Substitutions in an antibody Fv modeled against Rpo11

The target was DNA-directed RNA polymerase subunit Rpo11 from a Nitrososphaerales archaeon.

Target sequence: MMPNYLSKKDDVLEVRFVNEDIALADILHHELLKDEKVIFAGVAPSHPLLAENKLIIQSKGDPTKILLRSVERALATIKEMLDKTESILGKRGV

Starting Fv, numbered sequentially along each chain: VH: QVQLVQSGAEVKKPGSSVKVSCKASGGTLSYYLISWVRQAPGQGLEWMGSIFQGYDYLNYAQKFQGRVTITADESTSTAYMELSSLRSEDTAVYYCARNDEVEGVHWGQGTLVTVSS VL: DIQMTQSPSSVSASVGDRVTITCRASQGDIYNLNWYQQKPGKAPKLLIYARSHLVSGVPSRFSGSGSGTDFTLTISSLQPEDFATYYCQQKYNTQTFGQGTKVEIK

Folding the sequences together gives this model.
Amino acid sequence: MMPNYLSKKDDVLEVRFVNEDIALADILHHELLKDEKVIFAGVAPSHPLLAENKLIIQSKGDPTKILLRSVERALATIKEMLDKTESILGKRGV
Amino acid sequence: QVQLVQSGAEVKKPGSSVKVSCKASGGTLSYYLISWVRQAPGQGLEWMGSIFQGYDYLNYAQKFQGRVTITADESTSTAYMELSSLRSEDTAVYYCARNDEVEGVHWGQGTLVTVSS
Amino acid sequence: DIQMTQSPSSVSASVGDRVTITCRASQGDIYNLNWYQQKPGKAPKLLIYARSHLVSGVPSRFSGSGSGTDFTLTISSLQPEDFATYYCQQKYNTQTFGQGTKVEIK
């Protein structure tokens, strides 16, 4: 599920995940914290009645670019896990 | 240049509560992460929690969950930390800090809270 | 919460000596690893952010290194003004400090 709301103010980007799994926000949060230009990254509930979460990113430079490269790193990690899993299954004579 | 000015020293009895204030002058608190860190005499630094009020973010250290309340008032540019059920081991200097750059952190002057009977 | 363990707890060294302070995280990988200097009666001062990036105005004799769970602050040639206590800090979802390392000039 792609994020359905983005808000940018100065050096802060807010991304809201309506109907999105908290696990996706946690994955992106983890990757963002690896970025040396990130001043702060955090996940919080947006509204108690909407089951909505938000990811808050404050950075040196453009937080939109930082989010995009964090998404790319997350995808690369998932692909690496996929490739390794397929290798293991191939060795077992799937 | 922002300056963080904290409330004055306090002497408290065990079982009571303390509320320390941290006011930004020359700047704001609502759009920056504000952290509370304490230091007991002769001891190290201990993070208590952080607030990013403009984005409704609040996080507490597990040790203080249930005893600490961190708030902020945008209209006065003031953050607050309240610690309840005080014990003698809560005697410490309490700092607020504002993170506004990757390499920039502004610290308050510290507030000594002494808990004694 | 991630626990940060510093060693040594104190070091006594002469001017010009190389001083090394280590910090170990209870779990990794830690990228948001900072080093602070604190002098008596003062708030902490940030020296190094993101493991190895030197803050503007901090002397180049200070350096940070490490990855995963093991990190090092090095003072290449100790100066009299470096008498202080040094703390590592991780800043993932929570923030935790090491217990500190006191550097004494002697």

All structures and outcomes here were computed rather than measured, so every verdict on binding is a prediction from scoring a modeled interface.

1. Light-chain Y31F removed the hydroxyl from a CDR-L1 tyrosine that rested against target Lys34. The score did not separate the variant from the starting design, which remained the template. Phe31 kept the same contact, so the hydroxyl probably contributed little.

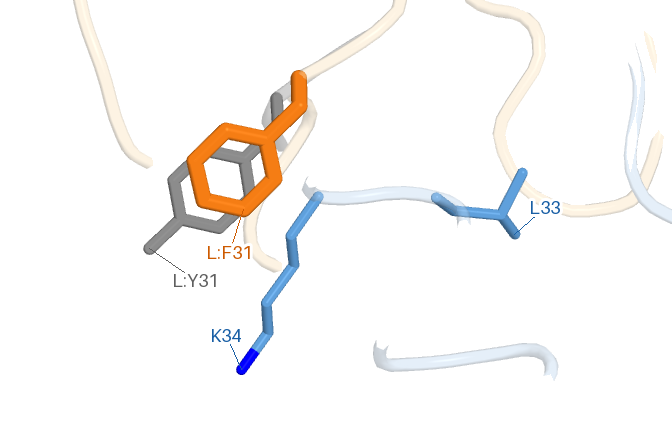
Light-chain Y31F near target Leu33 and Lys34, with the old side chain gray, the new one orange and target residues blue. In every panel, a dashed line is a polar contact in that particular model; the text goes by what most predictions agree on, which may be fewer bonds.

2. Heavy-chain E101S replaced a CDR-H3 glutamate that only grazed target Ile39. This variant was superior by the score and became the template. Ser101 touched Ile39 just as lightly, so the contacts did not explain the gain. A small side chain may simply have been easier to accommodate.

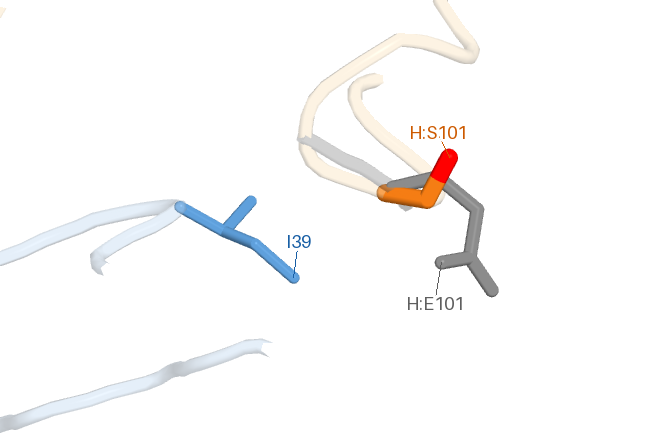
Heavy-chain E101S beside target Ile39.

3. Heavy-chain S101R put a long, positive side chain in place of that serine, with its faint touch on target Ile39. By the score it was inferior, and Ser101 stayed. Arg101 formed salt bridges with target Asp10 and Asp11, and heavy-chain Glu103 reached target Ile39. However, heavy-chain Val102 came off target Lys37 and Ile39, and heavy-chain Phe52 off target Gln58. The new charge pairs apparently did not repay the disturbed packing.

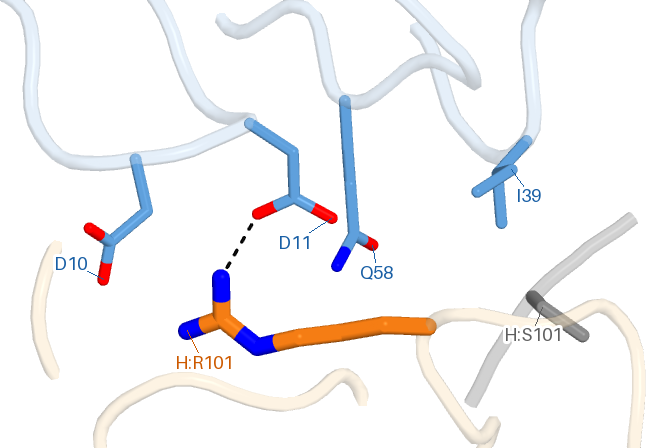
Heavy-chain S101R with target Asp10, Asp11, Ile39 and Gln58.

4. Heavy-chain Y31N shortened a CDR-H1 residue that had hydrogen-bonded to target Lys9 at the start but now merely brushed target Gln58. The result was superior by the score and was carried forward. Asn31 hydrogen-bonded to Gln58 through its own backbone, while light-chain Asn93 lost contact with target His29. Removing the ring perhaps let the main chain settle against Gln58.

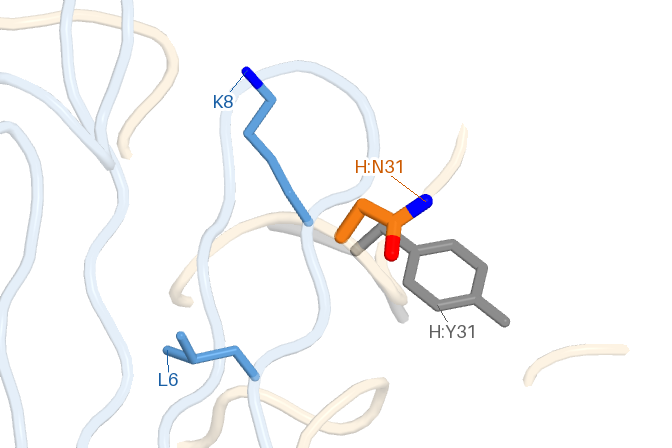
Heavy-chain Y31N near target Leu6 and Lys8.

5. This round combined heavy-chain V102P with light-chain K91L. Val102 had lain against target Lys37 and Ile39, while Lys91 in CDR-L3 scarcely met target Leu33. The pair scored as inferior to the template and was dropped. Pro102 exchanged the valine's contacts for target Lys60, Leu91 gained nothing, and heavy-chain Tyr57 left target Gly42. Lost packing was a plausible cause, though neither substitution could be blamed individually.

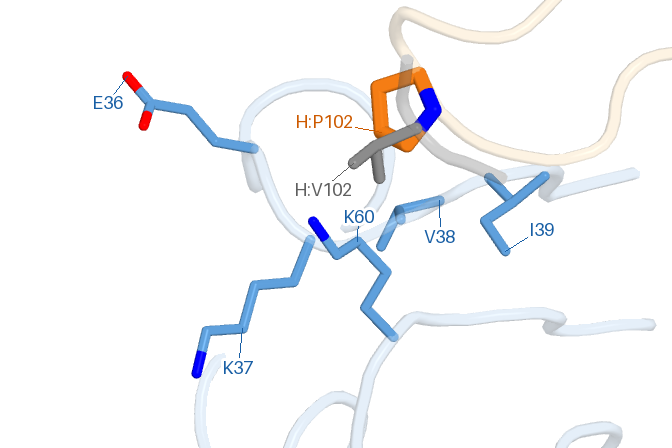
Heavy-chain V102P with target Glu36, Lys37, Val38, Ile39 and Lys60.

6. Light-chain D29N neutralized a CDR-L1 aspartate that had no persistent contact with the target. The score was essentially unchanged, and Asp29 was retained. Asn29 did not engage the target either, suggesting that the charge mattered little in this pose.

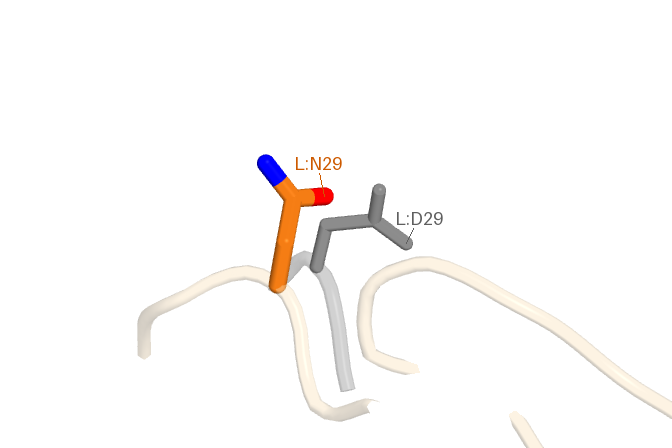
Light-chain D29N, with no target residue near enough to draw.

7. Heavy-chain N99L came together with light-chain Y31P. Asn99 in CDR-H3 had been just within reach of target Ile39, and Tyr31 lay against target Lys34. The combination proved superior by the score, and both substitutions entered the template. Leu99 packed against Ile39, and Pro31 against target His30 and Leu33. Light-chain Asp29 now met His30 and hydrogen-bonded to it through its own backbone, and light-chain Asn32 reached Leu33, although light-chain His53 lost its hydrogen bond to target Glu36. Leucine offered a nonpolar partner for Ile39, and proline may have seated CDR-L1 closer to the target helix, but their shares of the gain could not be separated.

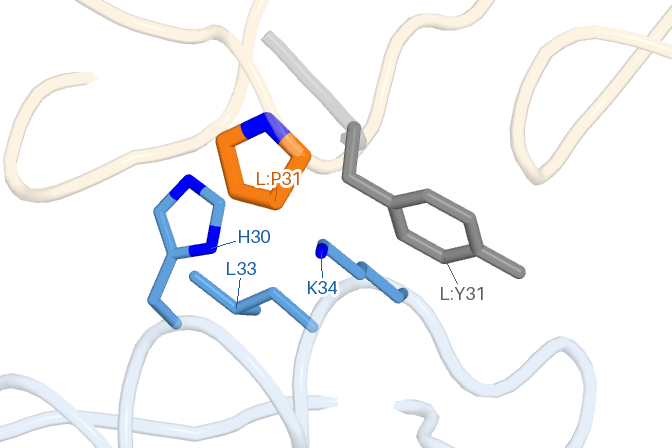
Light-chain Y31P with target His30, Leu33 and Lys34, the old binder superimposed on the new pose.

8. Heavy-chain L33V trimmed a CDR-H1 leucine that sat against target Phe40. The score showed no real difference, so the leucine stayed. Val33 still reached the ring, and either aliphatic side chain seemed sufficient to cover it.

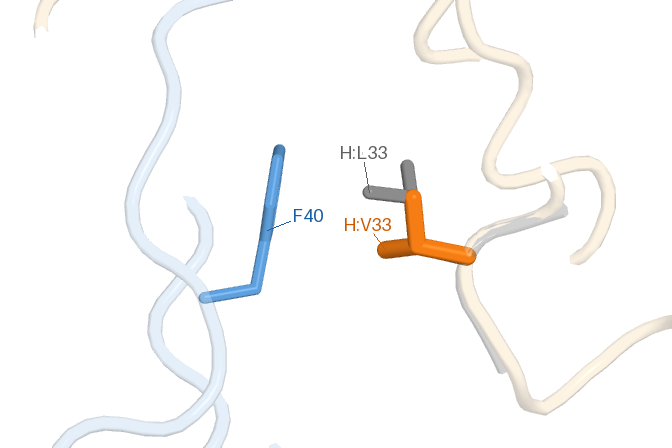
Heavy-chain L33V beside target Phe40.

9. Heavy-chain Y55M was paired with heavy-chain S101Y. Tyr55 in CDR-H2 had covered target Val12, Glu14 and Ile56, with its backbone hydrogen-bonded to target Lys54, while Ser101 skimmed target Ile39. This variant was inferior by the score and was set aside. Met55 preserved the tyrosine's contacts, and Tyr101 packed against target Asp11, Ile39 and Gln58. Elsewhere, heavy-chain Phe52 lost target Ile56, heavy-chain Val102 lost target Lys37, and the salt bridge from heavy-chain Asp56 to target Lys54 broke. As with arginine, bulk at position 101 may have displaced its neighbors, though a cost from the methionine could not be excluded.

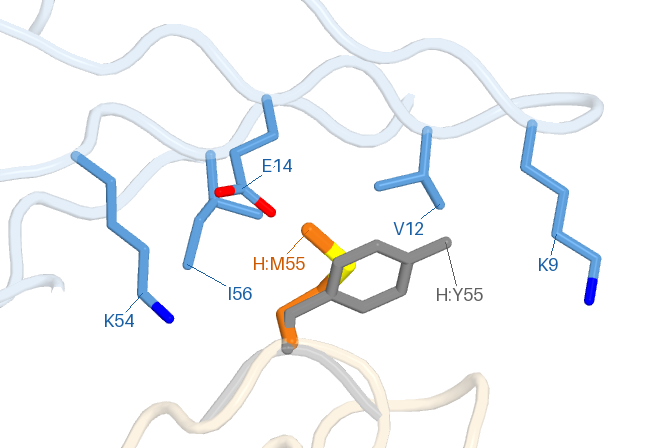
Heavy-chain Y55M with target Lys9, Val12, Glu14, Lys54 and Ile56.

10. Light-chain H53K introduced a positive charge in CDR-L2, where the histidine leaned on target Glu36. The variant scored level with the template and was not adopted. Lys53 kept the contact and added a salt bridge to Glu36. Such a pair can gain little if it must compete with water, which may have been the case on this target loop.

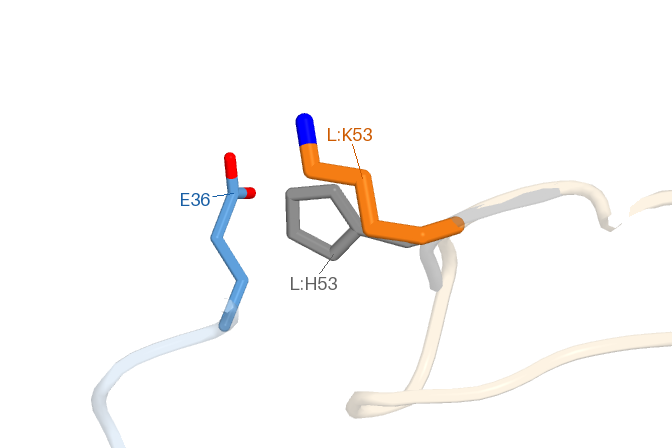
Light-chain H53K beside target Glu36.

11. Heavy-chain D56G removed the CDR-H2 side chain that formed a salt bridge with target Lys54. The score hardly moved, and the template kept Asp56. Gly56 made only glancing contact with target Ala44 and Pro45, and heavy-chain Tyr57 came away from target Ile56. The salt bridge therefore appeared dispensable.

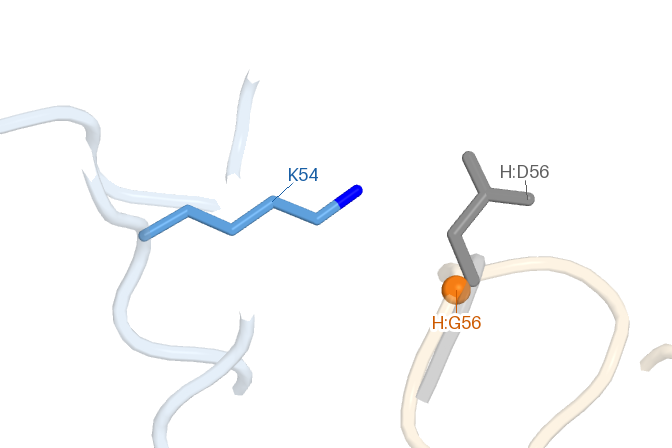
Heavy-chain D56G beside target Lys54.

12. Light-chain Y92H placed a smaller ring in CDR-L3, where the tyrosine spanned target His29, His30 and Leu33. The two designs were comparable by the score, and Tyr92 remained. His92 gave up His29 but held His30 and Leu33, which were probably the more useful partners on this helix.

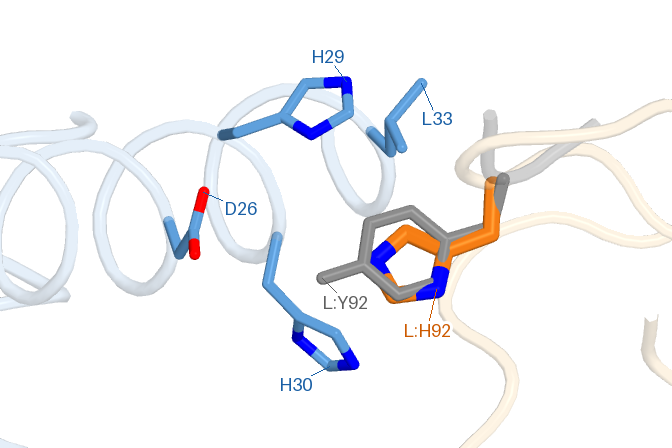
Light-chain Y92H with target Asp26, His29, His30 and Leu33.

13. Heavy-chain D100N took the charge off a CDR-H3 residue in marginal contact with target Ile39. It was neither superior nor inferior by the score, leaving the template as it was. Asn100 was equally peripheral, consistent with a position that did little at the interface.

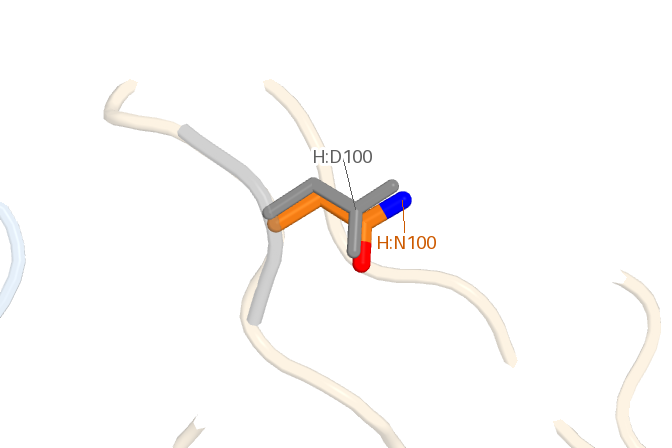
Heavy-chain D100N, with no target residue close enough to show.

14. Heavy-chain F52E put a carboxylate in place of the CDR-H2 ring that packed against target Phe40, Ile56 and Gln58. The score was far inferior, and the substitution was rejected. The variant could not be placed on the target with confidence, so its contacts could not be read. Most likely, losing the ring and bringing a charge onto this largely hydrophobic strand surface undermined a central anchor.

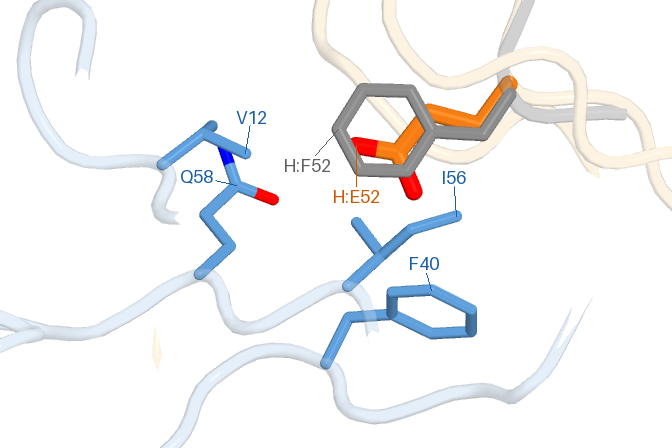
Heavy-chain F52E with target Val12, Phe40, Ile56 and Gln58, the variant superimposed on the earlier design's pose.

15. Heavy-chain V102P returned, this time with heavy-chain G104F. Val102 now contacted target Lys37, Ile39 and Lys60, whereas Gly104, also in CDR-H3, had no lasting target contact. The pair was on a par with the template by the score and was not kept. Pro102 retained the valine's partners and added target Glu36, while Phe104 found none. Proline thus seemed tolerable when the Lys37 and Ile39 packing survived, although both the template and the accompanying substitution differed from round 5.

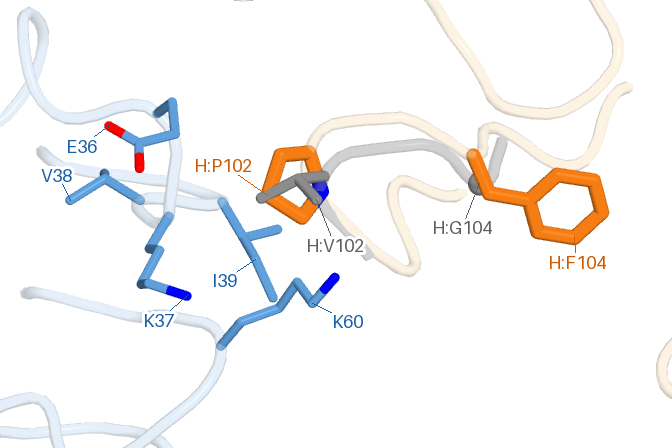
Heavy-chain V102P and G104F with target Glu36, Lys37, Val38, Ile39 and Lys60.

16. Heavy-chain Y32W was combined with light-chain P31Q. Tyr32 in CDR-H1 had no stable contact with the target, while Pro31 sat against target His30 and Leu33. By the score this variant was far inferior, and the template stood. Trp32 reached target Gln58, and Gln31 kept His30 but traded Leu33 for target Lys34. The hydrogen bonds from the light-chain Asp29 backbone to His30, and from light-chain Asn32 to the Leu33 backbone, both disappeared. This fitted the idea that proline held CDR-L1 in a useful shape, but the bulky tryptophan might also have contributed.

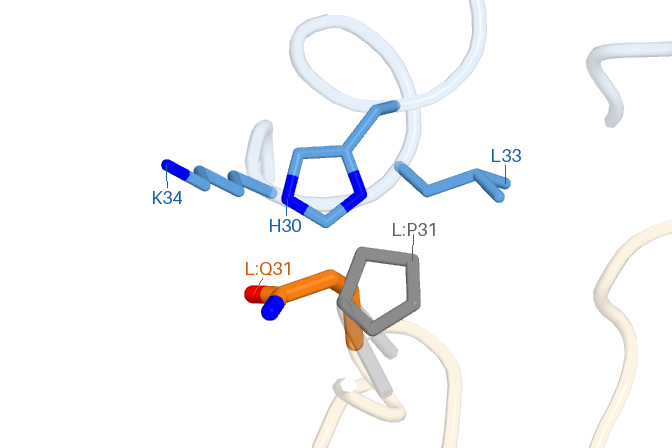
Light-chain P31Q with target His30, Leu33 and Lys34.

The best design overall was the template established in round 7, carrying heavy-chain Y31N, N99L and E101S and light-chain Y31P. It was far superior to the starting design by the score, and its interface was predicted with confidence.

Final sequence: VH: QVQLVQSGAEVKKPGSSVKVSCKASGGTLSNYLISWVRQAPGQGLEWMGSIFQGYDYLNYAQKFQGRVTITADESTSTAYMELSSLRSEDTAVYYCARLDSVEGVHWGQGTLVTVSS VL: DIQMTQSPSSVSASVGDRVTITCRASQGDIPNLNWYQQKPGKAPKLLIYARSHLVSGVPSRFSGSGSGTDFTLTISSLQPEDFATYYCQQKYNTQTFGQGTKVEIK

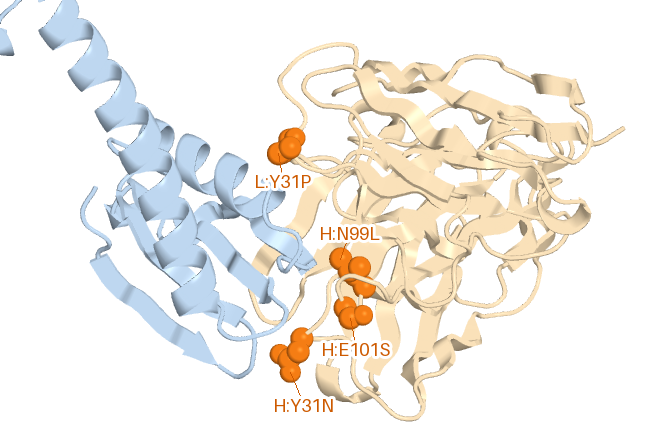
The whole final complex, with the target pale blue, the binder pale orange and side chains that differ from the start as orange spheres.

On the target's strands, the predictions favored nonpolar coverage of Phe40, Ile56 and Ile39. Heavy-chain Phe52 was the clearest requirement, its ring lying against target Phe40, Ile56 and Gln58. It was flanked by heavy-chain Tyr55 and Tyr57, neither varied alone, and by leucine or valine at heavy-chain 33. Aliphatic heavy-chain Leu99 and Val102 covered target Ile39. Small polar residues were preferred at heavy-chain 31, where the asparagine's backbone bonded to target Gln58, and at heavy-chain 101, where serine apparently left its neighbors room.

On the target's helix, the predictions favored close packing against His30 and Leu33. Light-chain Pro31 supplied it, with hydrogen bonds from neighboring Asp29 and Asn32, although the proline was never tested alone. Either tyrosine or histidine served at light-chain 92.

The models argued against a carboxylate at heavy-chain 52 and, less firmly, against bulk at heavy-chain 101 or loosening CDR-L1 from the helix. Salt bridges to target Asp10, Asp11, Glu36 or Lys54 brought no clear net gain in predicted binding, and the predictions favored preserving the existing packing over adding them.